# Nanobody swaps against a Bacteroidales single-stranded DNA-binding protein

Target, single-stranded DNA-binding protein from Bacteroidales (possibly one domain): MKKFENTFAVSGFVGRDAEIRQFANTSVARFSMAVGRTEKSGDESTRISAFMNIEAWRKNEKAESFDILTKGSLITVEGHFKPEEWTDADGVKHNRVILVATRFYPTADKEQKAEKQEKES

Starting nanobody (both chains numbered sequentially): EVQLVESGGGVVQPGGSLRLSCAASGSSFSGSAMAWYRQAPGKQRELVALIFSDGDIDSADSVKGRFTISRVNAKDTVYLQMNSLRPEDTALYYCYMLSAFGGGFEDYWGQGTLVTVSS

The predicted pose of the binder on its target:
């Protein structure tokens, strides 16, 4: 069954502690993570990486989940792209894509449990 | 440079209405969350209402049903319609912009507009 997809998934290290803003019922976090790919050129491989900026929000009762968004944490983020458009004061049109996390969680279970992976998959 | 200019404050009797406006310049208004905060004498600044870039709203319980936040992105303006005003709503009302920039947030504040509710 086919449906229109708008999703992303990336893993990487958080670049700096997330900035969090708490409002009456909702909290929002912004953070960055280093995301890369290994690219091949003949027999050589090159690591290409860059920081990606990600936004997440939660109801205040669930905002403690943001505690894992600290510098150096290895996390996996799943989410979707949110396109935005606006026209500035000079009449110039702009657009951007906001990376919105719907799920985020430690990737450490995957790396730190190599014995588990050898035993079972 | 981001500037937030509030207007619409004044003196009203209890039960009255006011509409606050905040005009923004110098940033991506449509991509920013906008809010109104207030500070009464001797009290801490508190959130009144927030409107996200997609239009979702988060209001303090104390003003639900009486105050309505709205935005018009084409005018770079956020509004606060205040109805059924009470003396405890007397405060300096600040416009606030939360702009996403780089890997974090940028906070911007207006100078405030005074609302006085008294008989």
């Amino acid at each position: 069954m086919k449906k229109f997809e708008n999703t992303f998934a990336v893993s990487g290290f958080v670049g700096r502690d997330a900035e969090i803003r708490q409002f009456a019922n909702t909290s929002v976090a912004r953070f960055s993570m280093a995301v890369g790919r290994t690219e091949k050129s003949g027999d050589e491989s090159t690591r290409i990486s860059a920081f990606m900026n990600i936004e997440a929000w939660r109801k205040n009762e669930k905002a403690e989940s943001f505690d894992i968004l600290t510098k150096g944490s290895l996390i996996t983020v799943e989410g979707h792209f949110k396109p935005e458009e606006w026209t500035d004061a000079d009449g110039v049109k702009h657009n951007r894509v906001i990376l919105v996390a719907t799920r985020f969680y430690p990737t450490a279970d995957k790396e730190q449990k190599a014995e588990k992976q050898e035993k079972e998959s | 440079e981001v500037q937030l200019v509030e207007s619409g404050g004044g003196v009203v009797q209890p039960g009255g209405s006011l509409r606050l406006s905040c005009a923004a310049s110098g940033s991506s208004f449509s991509g920013s969350a906008m809010a109104w905060y207030r500070q009464a004498p001797g009290k801490q600044r508190e959130l009144v209402a927030l409107i996200f870039s997609d239009g979702d709203i988060d209001s303090a319980d104390s003003v639900k049903g009486r105050f309505t936040i709205s935005r018009v992105n084409a005018k770079d303006t956020v509004y606060l319609q205040m109805n059924s005003l009470r003396p405890e709503d007397t405060a300096l009302y600040y416009c606030y912009m939360l702009s996403a920039f780089g890997g974090g947030f940028e906070d911007y504040w207006g100078q405030g507009t005074l609302v006085t509710v008294s008989s």

All structures and binding changes here were predicted by computer, and none was measured.

## Mutant 1: L50I+L98V+F105Y

L50I+L98V+F105Y came out behind the starting baseline in the prediction. The nanobody's Leu50 and Leu98 had rested against target Phe23, while its Phe105 lay across Glu19, Arg21 and Val28 to Arg30. The mutant could not be placed reliably, so disturbed packing was only a guess.

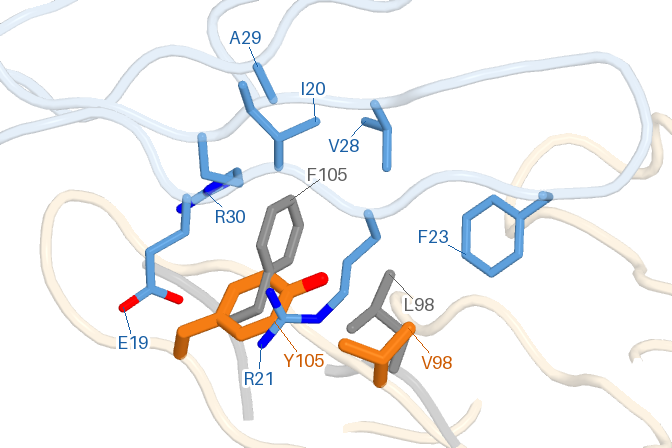
F105Y and L98V overlaid on the earlier pose near target Glu19, Arg21, Phe23 and Arg30, with old side chains gray, new ones orange and target residues blue. The close-ups each come from a single predicted structure, whose polar contacts are dashed; only those that persist from model to model count as bonds in the text.

## Mutant 2: D58S

D58S was predicted to weaken binding. In CDR2, Asp58 had hydrogen-bonded to the target backbone from Ala24 to Thr26, and to Asn25's side chain. No dependable pose emerged, but a short, neutral serine probably could not replace a carboxylate gripping that loop.

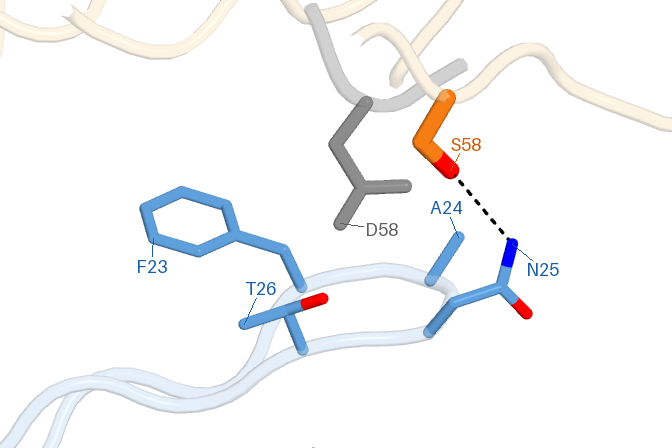
D58S beside target Phe23, Ala24, Asn25 and Thr26.

## Mutant 3: S53A+D58G+G103T

With S53A+D58G+G103T, the modelled interface deteriorated. The swaps removed the hydroxyl through which Ser53 could bond to target Lys82, along with Asp58's carboxylate; Gly103 had only grazed the target. The lost polar groups were plausible causes, though the binding geometry remained uncertain.

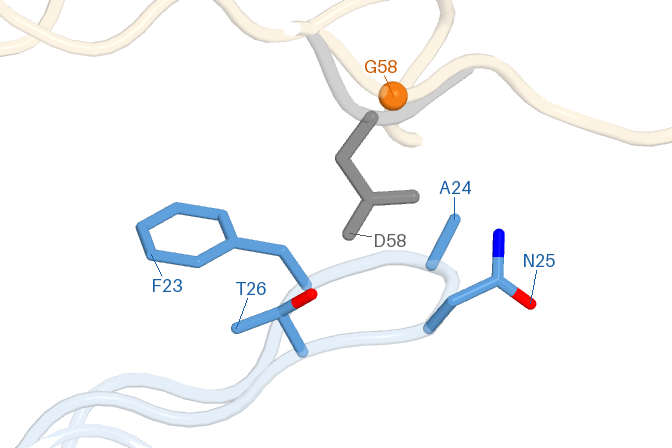
D58G overlaid on the earlier pose, by target Phe23 to Thr26.

## Mutant 4: S53V

S53V was predicted to impair binding. Valine's side chain cannot hydrogen-bond to target Lys82 as serine had, and a nonpolar group probably suited this charged patch poorly. There was no trustworthy pose to check that against.

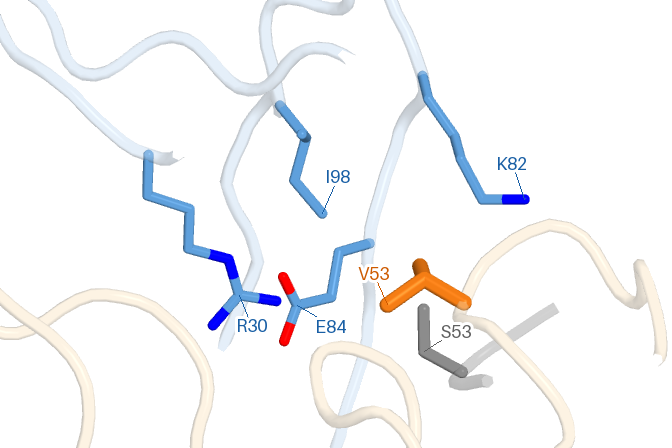
S53V near target Lys82, Glu84 and Ile98.

## Mutant 5: S53H+S59F+D107S

The prediction put S53H+S59F+D107S behind the baseline. Besides replacing Ser53 and the peripheral Ser59, it removed the CDR3 charge with which Asp107 had paired with target Arg21. That loss may have mattered, but the mutant's placement was too uncertain to tell.

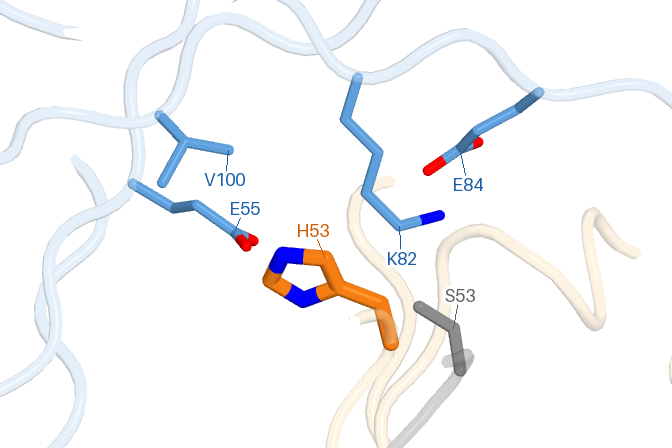
S53H among target Glu55, Lys82 and Glu84.

## Mutant 6: S53R

S53R was predicted to strengthen binding greatly and became the baseline. Where serine had bonded to target Lys82, arginine formed a salt bridge with Glu55, apparently outweighing the like charge of nearby target Arg96. In CDR3, Gly104 also gained a backbone hydrogen bond to target Arg30.

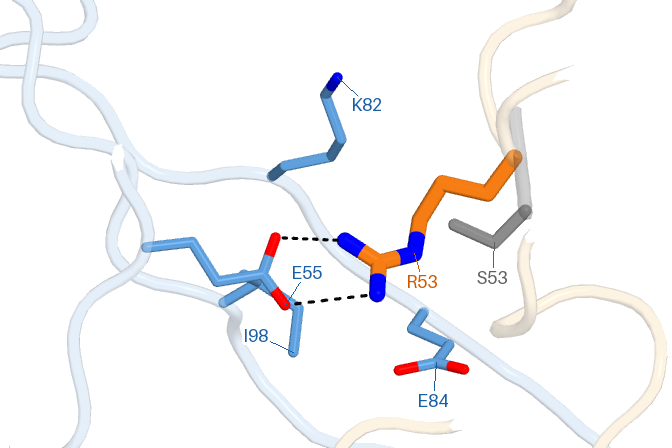
S53R with target Glu55, Lys82, Glu84 and Ile98.

## Mutant 7: G31I+G103P+D107E

The modelled interface improved with G31I+G103P+D107E, and all three were carried forward. In CDR1, Ile31 traded glycine's backbone bond to target Glu84 for packing against Glu84 and Trp86. Pro103 settled against target Arg16, while the longer Glu107 kept the Arg21 salt bridge and packed against that residue too. Added contact surface probably helped, though the credit could not be divided.

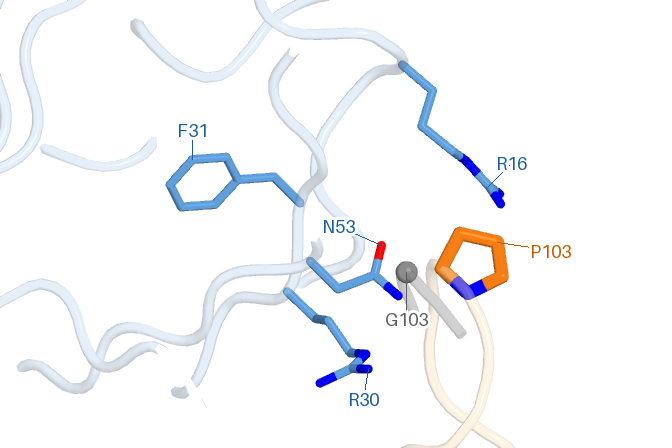
G103P near target Arg16, Arg30, Phe31 and Asn53.

## Mutant 8: D58H+F101E+F105E

D58H+F101E+F105E fell far behind in the prediction and gave no credible pose. Phe101 had lain against target Trp86 and Arg96, and Phe105 across the surface around Val28. Carboxylates were probably poor substitutes for these rings, even near arginines, and Asp58's loop-binding group was gone as well.

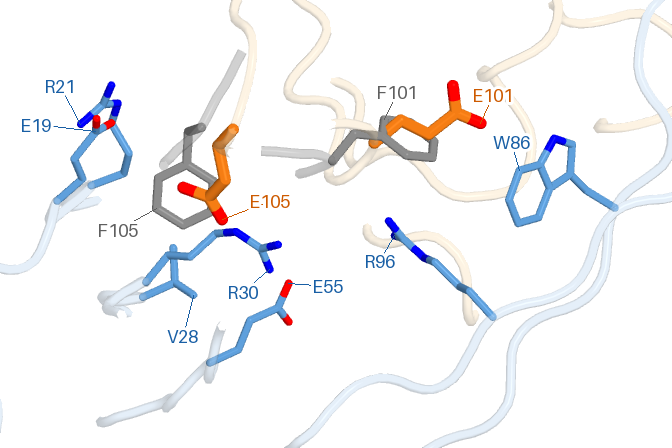
F105E and F101E overlaid on the earlier pose, with target Glu19, Arg21, Arg30, Trp86 and Arg96.

## Mutant 9: L98F+A100V+F105Y

L98F+A100V+F105Y was predicted to be severely damaging. It enlarged CDR3 side chains that already touched the target: Leu98 at Arg21 and Phe23, Ala100 at Arg30, and Phe105 between Glu19 and Arg30. Poor shape fit was conceivable, but no pose was reliable. F105Y had also featured in mutant 1, making it suspect without isolating it.

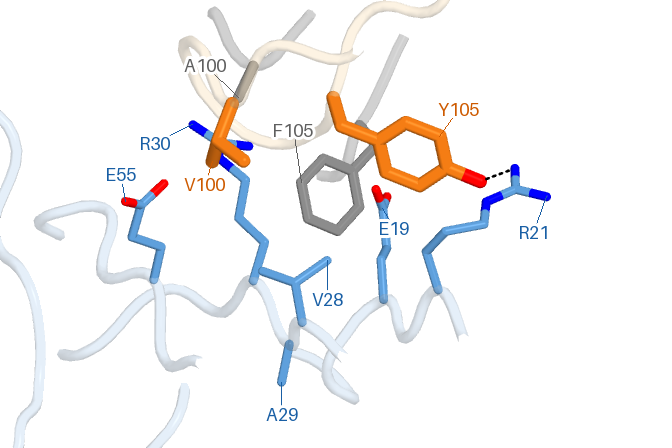
F105Y and A100V beside target Glu19, Arg21, Val28 and Arg30.

## Mutant 10: S28A+R53T+L98I

S28A+R53T+L98I was predicted to be tolerated, finishing about level, and the baseline stayed. Ala28 touched target Trp86 as serine had, while Ile98 kept Phe23 but lost Arg21. Arg53 had by now bridged both target Glu55 and Glu84; threonine instead hydrogen-bonded to Lys82. Relief from repulsion by target Lys82 and Arg96 may have offset the lost bridges, so arginine was not indispensable here.

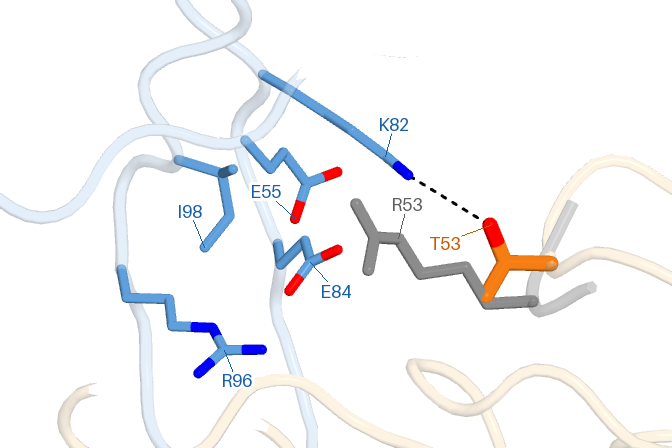
R53T amid target Glu55, Lys82, Glu84 and Arg96.

## Mutant 11: F52K+A100F+F101Y

F52K+A100F+F101Y came out ahead in the prediction and became the new baseline. Phe100 extended alanine's contact with target Arg30 to Val28 and Glu55, and added a backbone bond to Arg30. Tyr101 stayed on target Trp86, bonding to Arg96 through the backbone instead of packing against it. Lys52 retained target Trp57 but let go of Thr26.

Elsewhere, Leu50 reached target Trp57, while Pro103 left Arg16 and Gly102 lost a bond to Asn53. The broader reach of Phe100 was an appealing explanation, although that swap was never tested alone.

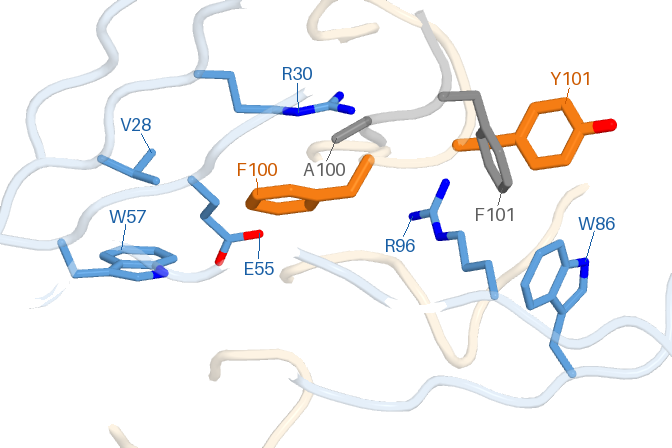
A100F and F101Y with target Val28, Arg30, Glu55, Trp86 and Arg96.

## Mutant 12: R53N+Y96R+Y101S

The modelled interface deteriorated sharply with R53N+Y96R+Y101S. Asn53 exchanged the salt bridges for a hydrogen bond to target Lys82, much as the tolerated threonine had. That pointed more toward the other swaps: Ser101 lost the packing on target Trp86, and the nanobody's new Arg96 brought positive charge close to target Arg21.

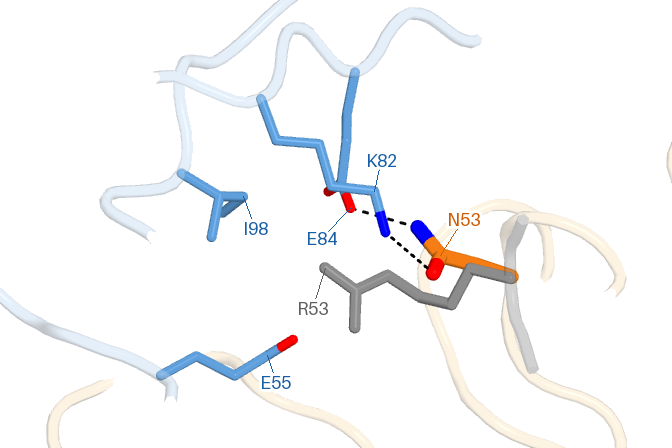
R53N near target Glu55, Lys82 and Glu84.

## Mutant 13: D58S+S59E+Y101R

D58S+S59E+Y101R was predicted to weaken binding substantially. Glu59 preserved the backbone bond to target Asn25, and Arg101 kept tyrosine's contacts with Trp86 and Arg96. Ser58, however, merely brushed the target loop that aspartate had held. Since D58S had already fared badly alone, it was the likeliest cause.

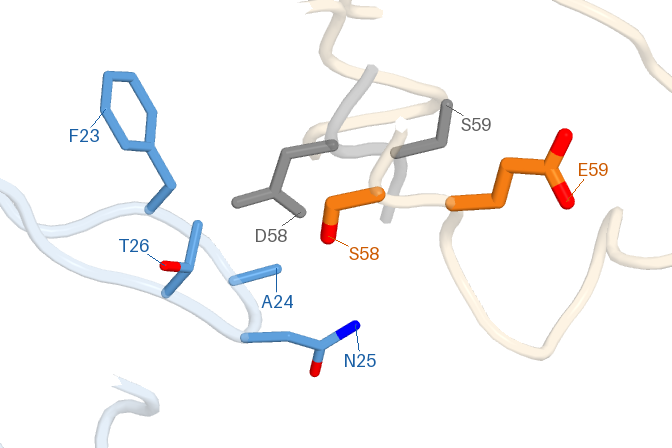
D58S and S59E along target Phe23 to Thr26.

## Mutant 14: F100M+Y101L+G104R

F100M+Y101L+G104R came out behind in the prediction. Met100 kept its backbone bonds and touched target Glu55, but no longer covered Val28 or Arg30. Leu101 still met target Trp86. Arg104 gained a salt bridge to target Glu19 while losing glycine's backbone bond to Arg30. The new ion pair apparently did not make up for the looser hold around Arg30.

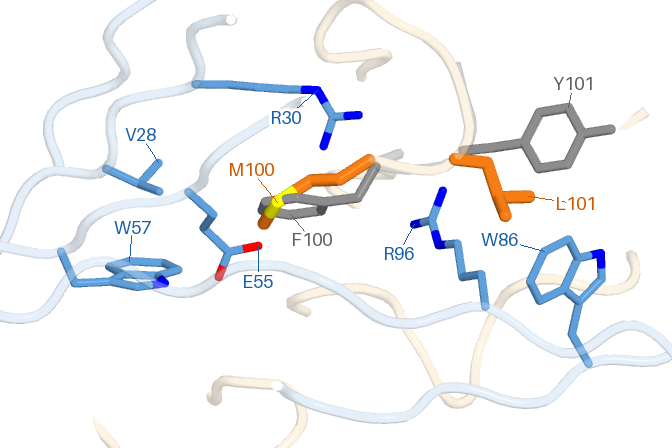
F100M and Y101L near target Val28, Arg30, Glu55 and Trp86.

## Mutant 15: E107K

On its own, E107K was predicted to impair binding severely. Lysine still packed against target Arg21 and even found a salt bridge with Glu19, but it turned the attraction to Arg21 into a meeting of like charges. The arginine seemed to be the more important partner.

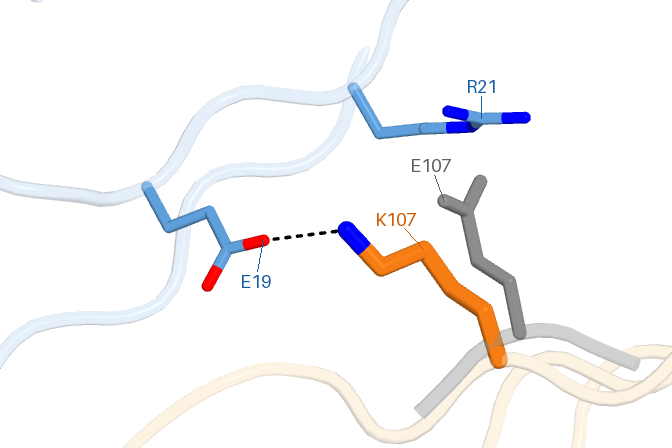
E107K beside target Glu19 and Arg21.

## Mutant 16: S59F

S59F left predicted binding essentially unchanged and was not adopted. Position 59 bonded to target Asn25 through its backbone, which phenylalanine did just as serine had. The ring added no contact of its own, which probably explained the indifference.

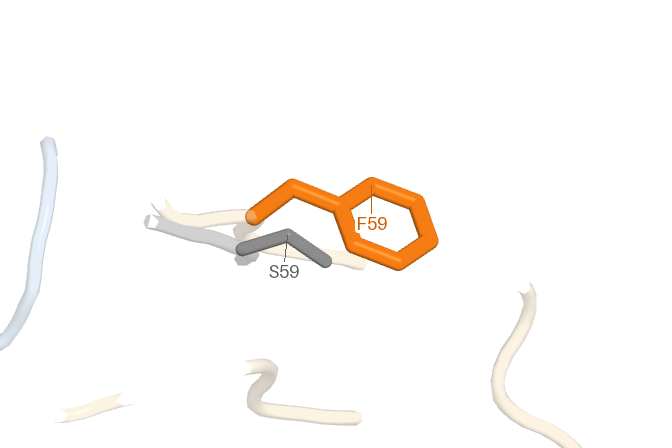
S59F, with no target residue close enough to be drawn.

## Mutant 17: I31V+R53T+D58N

The prediction placed I31V+R53T+D58N far behind. Val31 lost target Trp86 and touched Ile98 instead, while Thr53 replaced the salt bridges with hydrogen bonds to Glu55 and Lys82. Asn58, though nearly aspartate's shape, lost the hydrogen bonds to the target loop and only leaned on Thr26. With Thr53 tolerated earlier, the missing carboxylate was the leading suspect, but the smaller Val31 may have contributed.

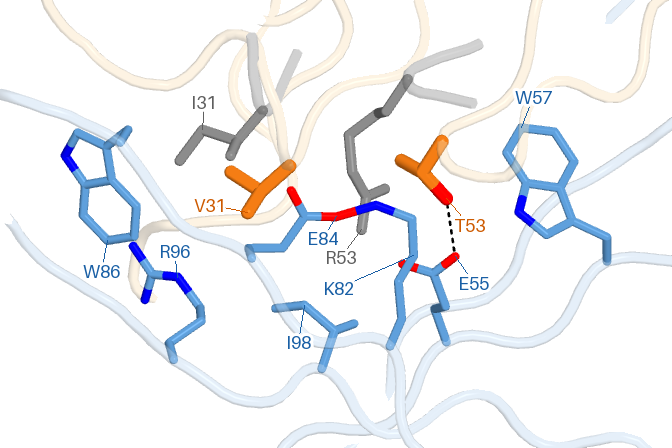
I31V and R53T with target Glu55, Lys82, Glu84, Trp86 and Ile98.

## The best design and what the target favors

Mutant 11 was the best overall, carrying G31I+F52K+S53R+A100F+F101Y+G103P+D107E. It came out far ahead of the start in the prediction, with a confidently modelled interface.

Final nanobody: EVQLVESGGGVVQPGGSLRLSCAASGSSFSISAMAWYRQAPGKQRELVALIKRDGDIDSADSVKGRFTISRVNAKDTVYLQMNSLRPEDTALYYCYMLSFYGPGFEEYWGQGTLVTVSS

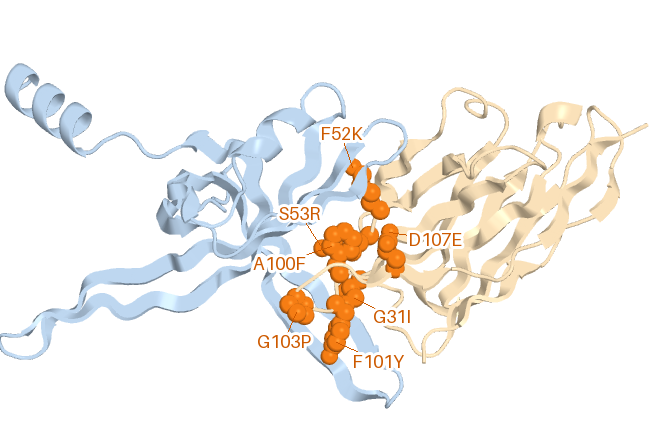
The whole final complex, target pale blue and nanobody pale orange, with side chains that differ from the start as orange spheres.

The predictions favored well-placed charges on the nanobody: aspartate at 58 for the target's Ala24 to Thr26 loop, an acid at 107 for Arg21, and arginine at 53 for Glu55 and Glu84. Threonine at 53 was tolerated in one combination, and the side chain at 59 appeared to matter little.

Between these anchors, the favored design offered large, mostly nonpolar side chains. Phe100 and Phe105 covered the target around Val28 and Arg30, Ile31 and Tyr101 met Trp86, and Leu47, Leu50 and Leu98 gathered around Phe23. Gly102 and Gly104 added backbone bonds to target Arg30. The evidence for these preferences was softer, coming from contacts and combined swaps.

The predictions argued most directly against serine at 58, valine at 53 and a positive charge at 107. Every mutant that replaced Asp58 or Phe105 came out behind, and new salt bridges to target Glu19 did not rescue mutants that had given up interactions with Arg21 or Arg30.